# Trials on a nanobody against an iron-sulfur subunit

## The surface to be covered

The target was the ubiquinol-cytochrome c reductase iron-sulfur subunit, the part of the respiratory bc1 complex that carries a 2Fe-2S cluster. The patch considered here is made largely of loops, with short pieces of helix and strand at its edges. The binder was a nanobody, which meets its target mainly through three loops, CDR1, CDR2 and CDR3.

Target sequence: MAASTTAEEPTRRDFLFVATGAMGAVATGFAVWPLISQMSPDATTRASASTDVDISNIAEGQVVTVKWRGKPVFISHRTPKEIEEAQATPESELRDPATDQSRVEKPEWLIVIGICTHLGCVPLTNDGPYAGGYFCPCHGSVYDASGRIRQGPAPYNLALPPYRFASDTKVTIG

Starting nanobody: QVQLQESGGGLVQAGGSLRLSCAASGSISSIRLMGWYRQAPGKQREFVAISGYDSAHYAGSVKGRFTISRDNAKNTVYLQMNSLEPEDTAVYYCNVDHKGKDYWGQGTQVTVSA

Backbone model:
């Protein structure tokens, strides 16, 4: 666009040029803003970052699977026998040493990410040689009632998600 | 240190039976879990069976045909293999975890002819 062509008309033509450019910038901003906002992870990330789980109906000895960040999470309501055995296991017998106390906030509730630490298969719950334990059928990894690796190719215990007890009947994962 | 010795492999016709043994020796206390794995040429090692003191677990492909058992006094595990199929042809390995360390035998060859 020419800057000025006559001394007496430039102001009106300059105003229309600036106004059109300003409207174009505003229109471009409005058109781009939804695209930028659609790319924002804030709301979607927060919605997927935590999950509330009602644990009031999880019976003793039952394991429930929930999804968190696209991953299976096992919530186990452990029996007294399972708790006792998990607590009695000495760290010297463990491939990946951790006390049961360090892996739970309440002894009756184990919460673990249900992804085998070998190659990422999902273990079977309440399966294998340990009562309340886990068995990965892909390559035969065996986990105890604290989710600790006891035999097979997996190198580490089942990972713990971040979680807290929001009440006696609700767990927040994430 | 734990040493594992497998035996009982061999050649057998389809539909036949073999019994594998694995004896654990060395500086051991009791061993809670003893298991069998197998590896066919060009394939990944796969789980077959595992025995606890009074429990047993099997891969789906062998369930109903194979039986794992053990003699706890001798730290020996057995694998009774019935109704053998050509697909069962592999080197069979004994495996234990003892005091957080993973031990494997040298393997015994099982070959099932059609």

Residues are numbered sequentially along each chain as shown. On the target, the patch mixes charge (E85, E93, R95, D127, R150) with flat or greasy surface (P129, Y130, A131, F135) and the polar side chain of Q151. Every structure here was modelled, and whether a substitution strengthened, weakened or preserved binding was likewise decided by computation, not experiment. For the starting design, the model could not settle how the nanobody sits on the target, so its contacts were unknown.

## CDR1, with a first look at CDR3

Trial 1 made the substitution L33F in CDR1, exchanging a branched aliphatic side chain for an aromatic ring. What L33 touched could not be said. The variant was predicted to bind more weakly, and the template was kept. F33 had no reliable placement either, so the contacts do not explain the result.

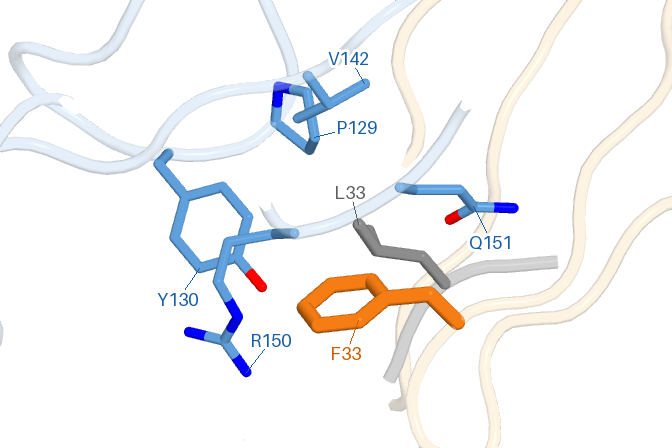
Close-up of L33F from trial 1, with the old side chain in gray, the new one in orange and target residues P129, Y130, V142, R150 and Q151 in blue. In every panel, a dashed line is a polar contact in that particular model; the description keeps to bonds found in a majority of the models.

Trial 2 combined L33Y in CDR1 with D97H in CDR3, again without known contacts for the old residues. Together they were predicted to diminish binding, and neither was carried forward. The pose stayed unsettled. Losing the acid at 97 may have mattered on a surface that contains arginines, but the pair cannot be separated.

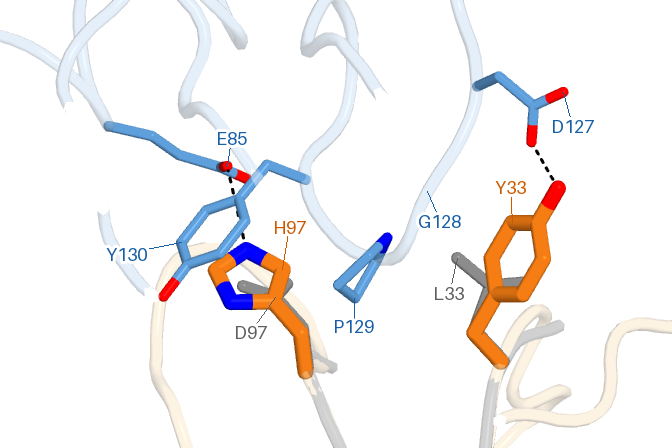
Close-up of L33Y and D97H from trial 2, the old binder laid onto the new pose, with target residues E85, D127, G128, P129 and Y130.

Trial 3 tested R32Y, which replaced a positively charged CDR1 side chain with a neutral aromatic one. The contacts of R32 were still undefined. This substitution was predicted to be harmful, so the template did not change. The loss of positive charge near the acidic E85 is a possible reason, though no dependable contact supported it.

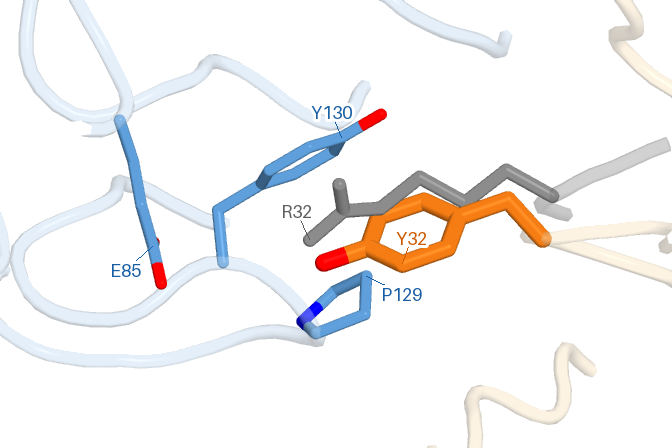
Close-up of R32Y from trial 3, with target residues E85, P129 and Y130.

## The tip of CDR2

Trial 4 made Y53I, swapping a large aromatic side chain for a smaller aliphatic one. Y53 had no dependable contacts to lose. The variant was predicted to bind more tightly and became the template. I53 itself held no lasting contact with the target, so the gain has no direct explanation.

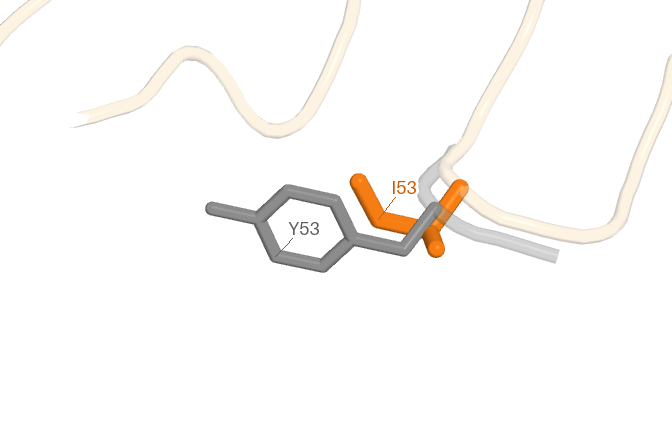
Close-up of Y53I from trial 4, where no target residue is close enough to be drawn.

## CDR1 and CDR3 around Q151

With I53 in place, the template's contacts could be read. Trial 5 joined R32H/L33E in CDR1 to D97E/D102E in CDR3. R32 only grazed the target's Y130, while L33 lay against P129, V142 and Q151. D97 formed a salt bridge with R95 and rested on R150 and Q151, and D102 made a second salt bridge with R95. The set was predicted to bind far more weakly and was dropped. All these contacts lost their definition. Placing a charged E33 where a greasy side chain had packed is one likely cause among four changes.

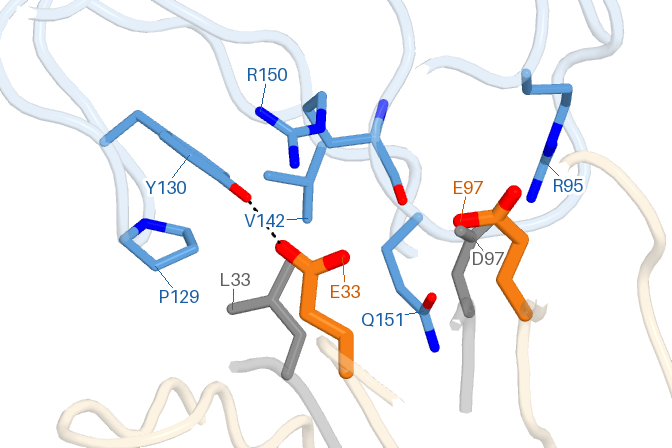
Close-up of L33E and D97E from trial 5, with target residues R95, P129, Y130, V142, R150 and Q151.

Trial 6 isolated position 33 with L33H, replacing the leucine that packed on P129, V142 and Q151. Predicted binding fell sharply, and the template stood. No trustworthy pose remained. Histidine's bulkier, more polar ring probably suited this packed spot less well than leucine.

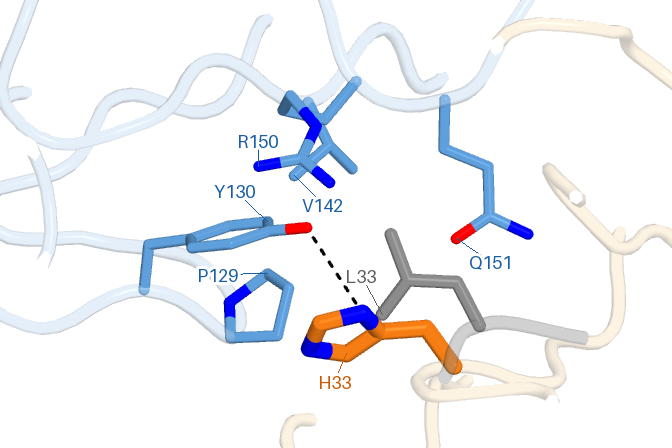
Close-up of L33H from trial 6, with target residues P129, Y130, V142, R150 and Q151.

Trial 7 combined G35R in CDR1 with D97Y/G100H/D102V in CDR3. G35 made only slight contact with Q151, and G100 shared a backbone-to-backbone hydrogen bond with the target's E93. D97 and D102 both held salt bridges to R95. The combination was predicted to be severely harmful and was not kept. The pose dissolved, and removing both acids that faced R95 is a plausible contributor, although the other two changes may have counted as well.

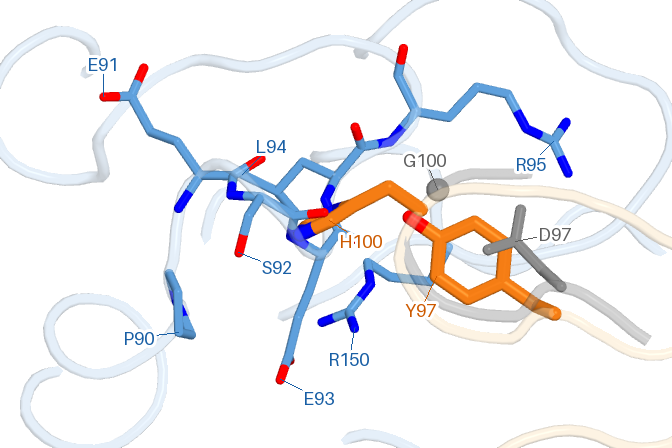
Close-up of D97Y and G100H from trial 7, the variant laid onto the earlier design's pose, with target residues P90, E91, S92, E93, L94, R95 and R150.

## The middle of CDR2 and the bend of CDR3

Trial 8 made I50M in CDR2, trading a branched side chain for a longer, more flexible one. I50 had packed against Q151. Alone, the substitution was predicted to diminish binding greatly, and I50 was retained. M50 had no dependable placement; its different shape may have disturbed the packing.

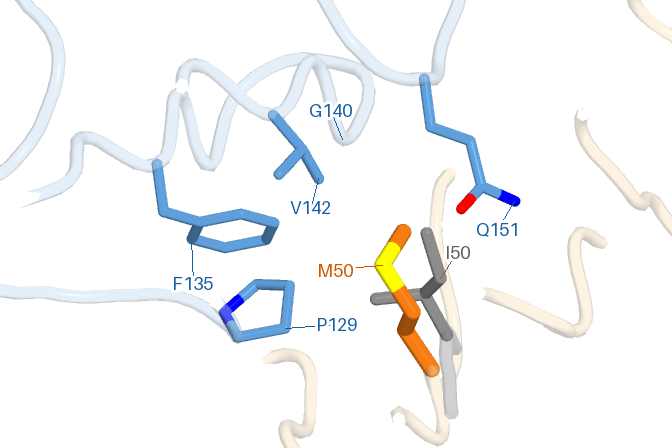
Close-up of I50M from trial 8, with target residues P129, F135, G140, V142 and Q151.

Trial 9 joined L33H in CDR1, S55E in CDR2 and N95T/D97Q in CDR3. L33 and D97 had the contacts already described. S55 brushed P129, and N95 hydrogen-bonded to Q151 through both its backbone and its side chain. The group was predicted to bind far more weakly, leaving the template unchanged. None of those contacts could be recovered. L33H had been damaging alone, so it probably contributed here, but the shares of the others are unknown.

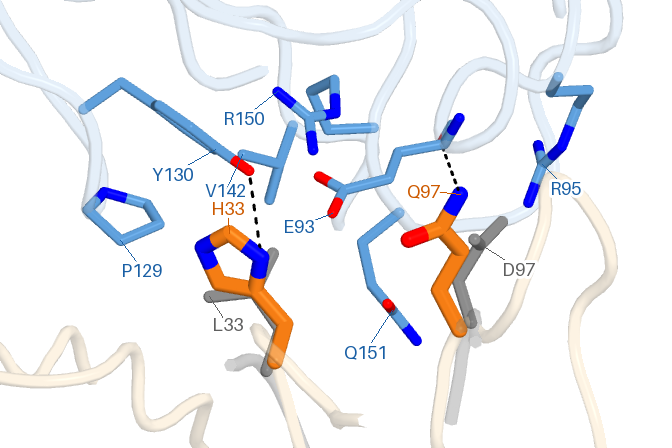
Close-up of L33H and D97Q from trial 9, with target residues E93, R95, P129, Y130, V142, R150 and Q151.

Trial 10 placed an aromatic ring in CDR3 with G100F. G100, which has no side chain, had paired backbone to backbone with E93. A large loss of binding was predicted, and the glycine stayed. The pose was no longer defined, and a likely reason is that the bulky ring did not fit where glycine had let the two backbones come close.

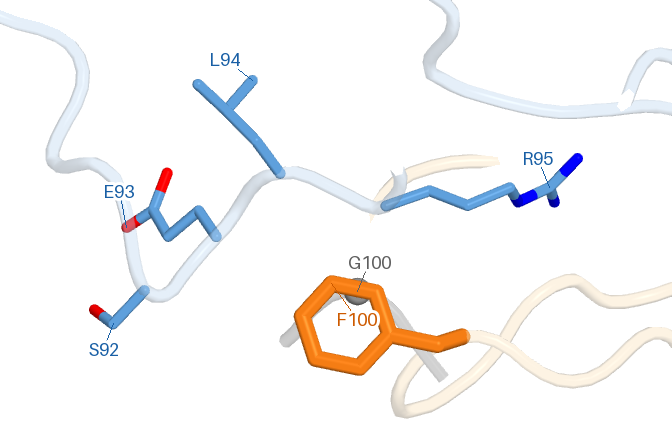
Close-up of G100F from trial 10, with target residues S92, E93, L94 and R95.

## CDR1 and CDR3 revisited

Trial 11 paired L33T with G35P in CDR1. L33 had packed on P129, V142 and Q151, and G35 had only grazed Q151. The pair was predicted to boost binding, and both substitutions entered the template. T33 kept its packing on P129 and hydrogen-bonded to Q151, while P35 now packed on Q151. The backbone of D97 also gained a hydrogen bond to Q151, though the Y37 and H57 contacts and N95's backbone bond were lost. The small, partly polar threonine probably suited the mixed surface of P129 and Q151, but the two changes were not tested apart.

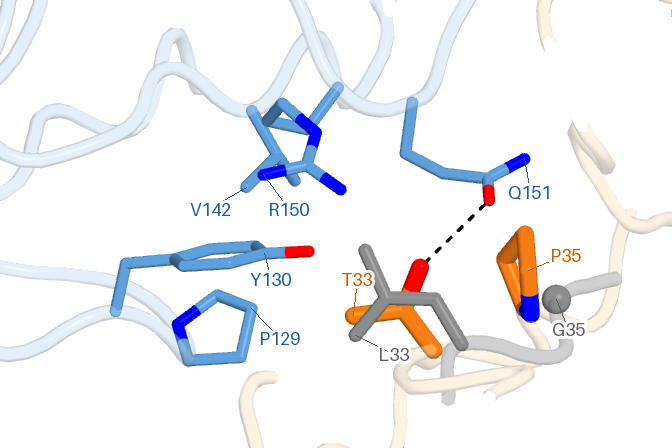
Close-up of L33T and G35P from trial 11, with target residues P129, Y130, V142, R150 and Q151.

Trial 12 brought I50M back, together with D97E/H98K/K99S in CDR3. I50 packed on Q151, D97 had its salt bridge to R95 and its backbone bond to Q151, H98 had no lasting contact, and K99 lightly touched S92 and E93. As a set, they were predicted to be helpful and were carried forward. M50 now packed on F135 and V142, and E97 on Q151, without the salt bridge. K98 remained free of the target and S99 touched it only lightly. Elsewhere, R32 and I53 gained packing on P129, and I53 paired backbone to backbone with G128. Methionine's longer side chain may have helped it reach F135, but no single change can claim the gain.

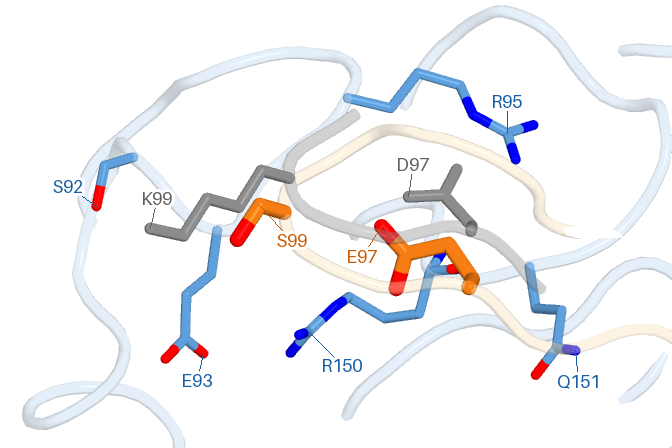
Close-up of D97E and K99S from trial 12, with target residues S92, E93, R95, R150 and Q151.

## The loop shoulders and the CDR2 tip

Trial 13 changed I31F in CDR1. I31 made no lasting contact with the target. The variant was predicted to bind far more weakly, and I31 was restored. F31 did not touch the target either, yet R32 and I53 lost their packing on P129, and I53 lost its backbone pairing with G128. The larger ring may have displaced neighboring parts of the binder.

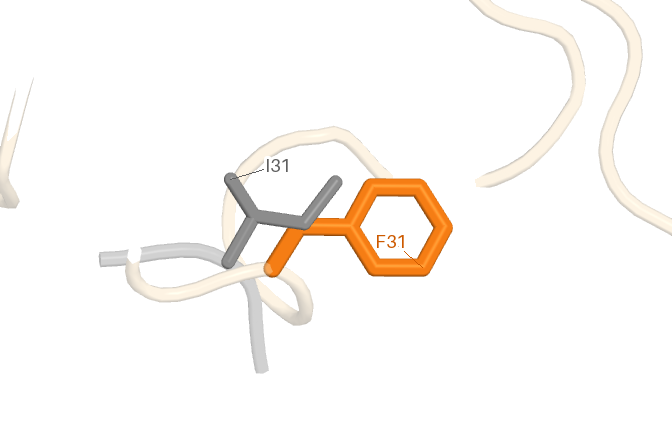
Close-up of I31F from trial 13, where no target residue is close enough to be drawn.

Trial 14 combined P35G in CDR1 with I53P in CDR2. P35 packed on Q151. I53 packed on P129, Y130 and A131 and held its backbone bond with G128. The two substitutions were predicted to be strongly harmful together, and the template was left alone. Neither new residue had a dependable placement. Proline's backbone has less capacity for hydrogen bonding, which may have cost the pairing with G128, but P35G could also have contributed.

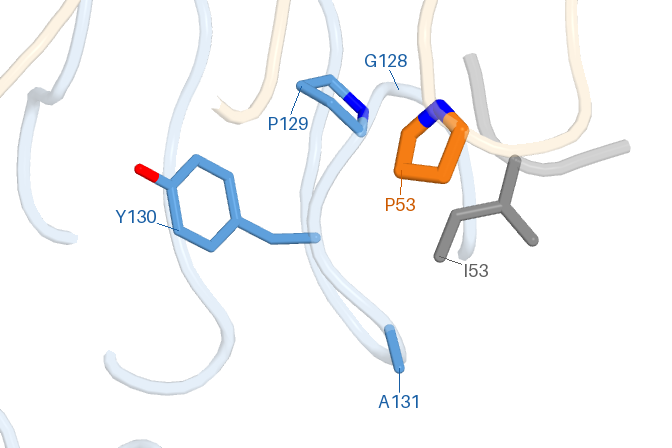
Close-up of I53P from trial 14, the variant laid onto the earlier design's pose, with target residues G128, P129, Y130 and A131.

Trial 15 made A56T in CDR2, a small step up in size and polarity at a residue without lasting target contact. It was predicted to boost binding by a large margin and joined the template. T56 still did not touch the target. Y37 now hydrogen-bonded through its side chain to the backbone of H139, and H57 packed on D127, while M50 lost its packing on V142. Why a residue away from the target had such an effect is not clear from the contacts.

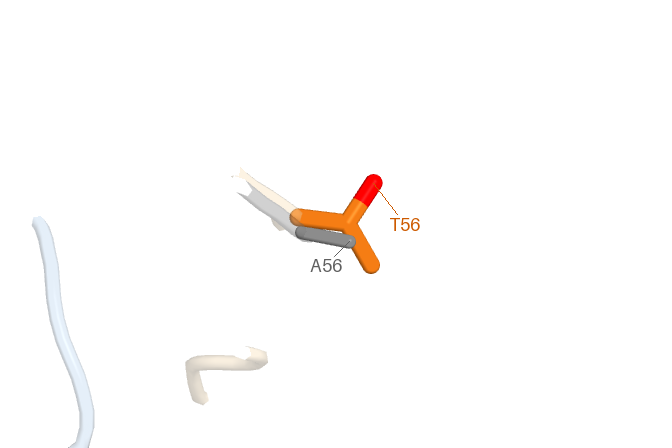
Close-up of A56T from trial 15, where no target residue is close enough to be drawn.

## The base of CDR3 and the edges of the patch

Trial 16 changed N95H in CDR3. N95 bonded to Q151 through both backbone and side chain. The substitution was predicted to weaken binding, and asparagine was kept. H95 preserved the backbone bond and packed on Q151, but the side-chain hydrogen bond was gone, which probably accounts for the loss.

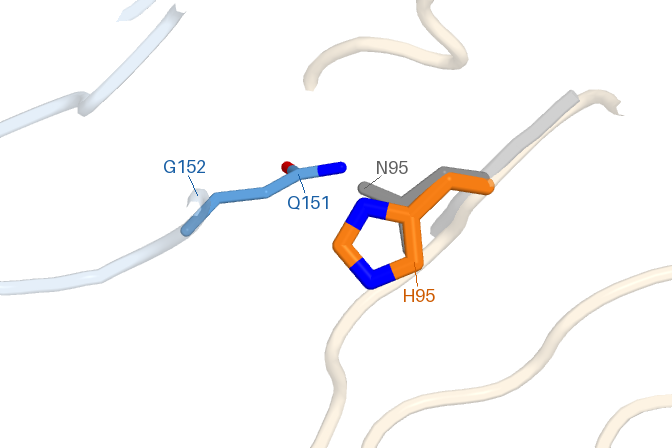
Close-up of N95H from trial 16, with target residues Q151 and G152.

Trial 17 joined G52V/I53S in CDR2 to V96K/D102T in CDR3. G52 lightly touched G128 and P129, and V96 lightly touched Q151. I53 packed on P129, Y130 and A131 and paired with G128, while D102 held its salt bridge to R95. Predicted binding dropped steeply, and none of the four was adopted. The pose was lost. Giving up both the greasy side chain at 53 and the acid at 102 is a reasonable explanation, though the group was not separated.

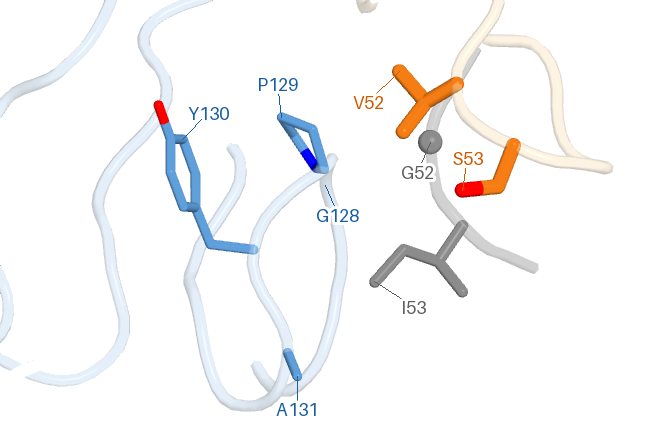
Close-up of I53S and G52V from trial 17, with target residues G128, P129, Y130 and A131.

## The best design

The best design overall was the one reached with A56T. It also carried L33T, G35P, I50M, Y53I, D97E, H98K and K99S, and it was predicted to bind far more tightly than the start, in a confidently modelled pose.

Best nanobody: QVQLQESGGGLVQAGGSLRLSCAASGSISSIRTMPWYRQAPGKQREFVAMSGIDSTHYAGSVKGRFTISRDNAKNTVYLQMNSLEPEDTAVYYCNVEKSGKDYWGQGTQVTVSA

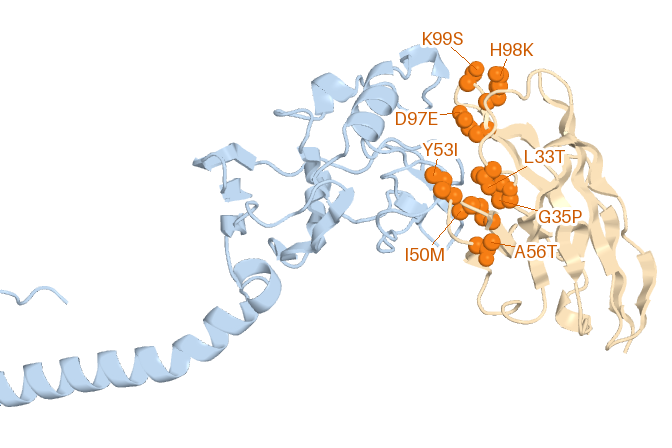
The whole final complex, with the target in pale blue, the binder in pale orange and the side chains that differ from the start as orange spheres.

## What this target wants from a binder

The predictions favor a compact side chain at binder position 33, beside the target's P129. Threonine served there alongside P35, which packs on Q151, while phenylalanine and histidine each failed alone. Position 32 favors arginine, which in the final model forms a salt bridge with E85 and packs on P129 and Y130.

In CDR2, position 53 favors isoleucine, which packs on P129, Y130 and A131 and pairs with the backbone of G128. Proline and serine fared badly there, though always with other changes. M50 packs on P129 and F135, but methionine helped only in a later, changed template, so its value depends on context. S55 and H57 both hydrogen-bond to D127.

In CDR3, the predictions favor asparagine at 95 to bond with Q151, and glycine at 100 to keep close backbone contact with E93. An acid at 102 forms a salt bridge with R95. Even glutamate there appeared only in a losing group, so aspartate is the safer choice, not a proven need. At 97, aspartate and glutamate both appeared in improved designs, the latter packing on R150 and Q151.

What to avoid is bulk at 100, a large ring at 33, and loss of the positive charge at 32. Residues off the interface also deserve care: I31F was costly and A56T very helpful, although neither position touched the target.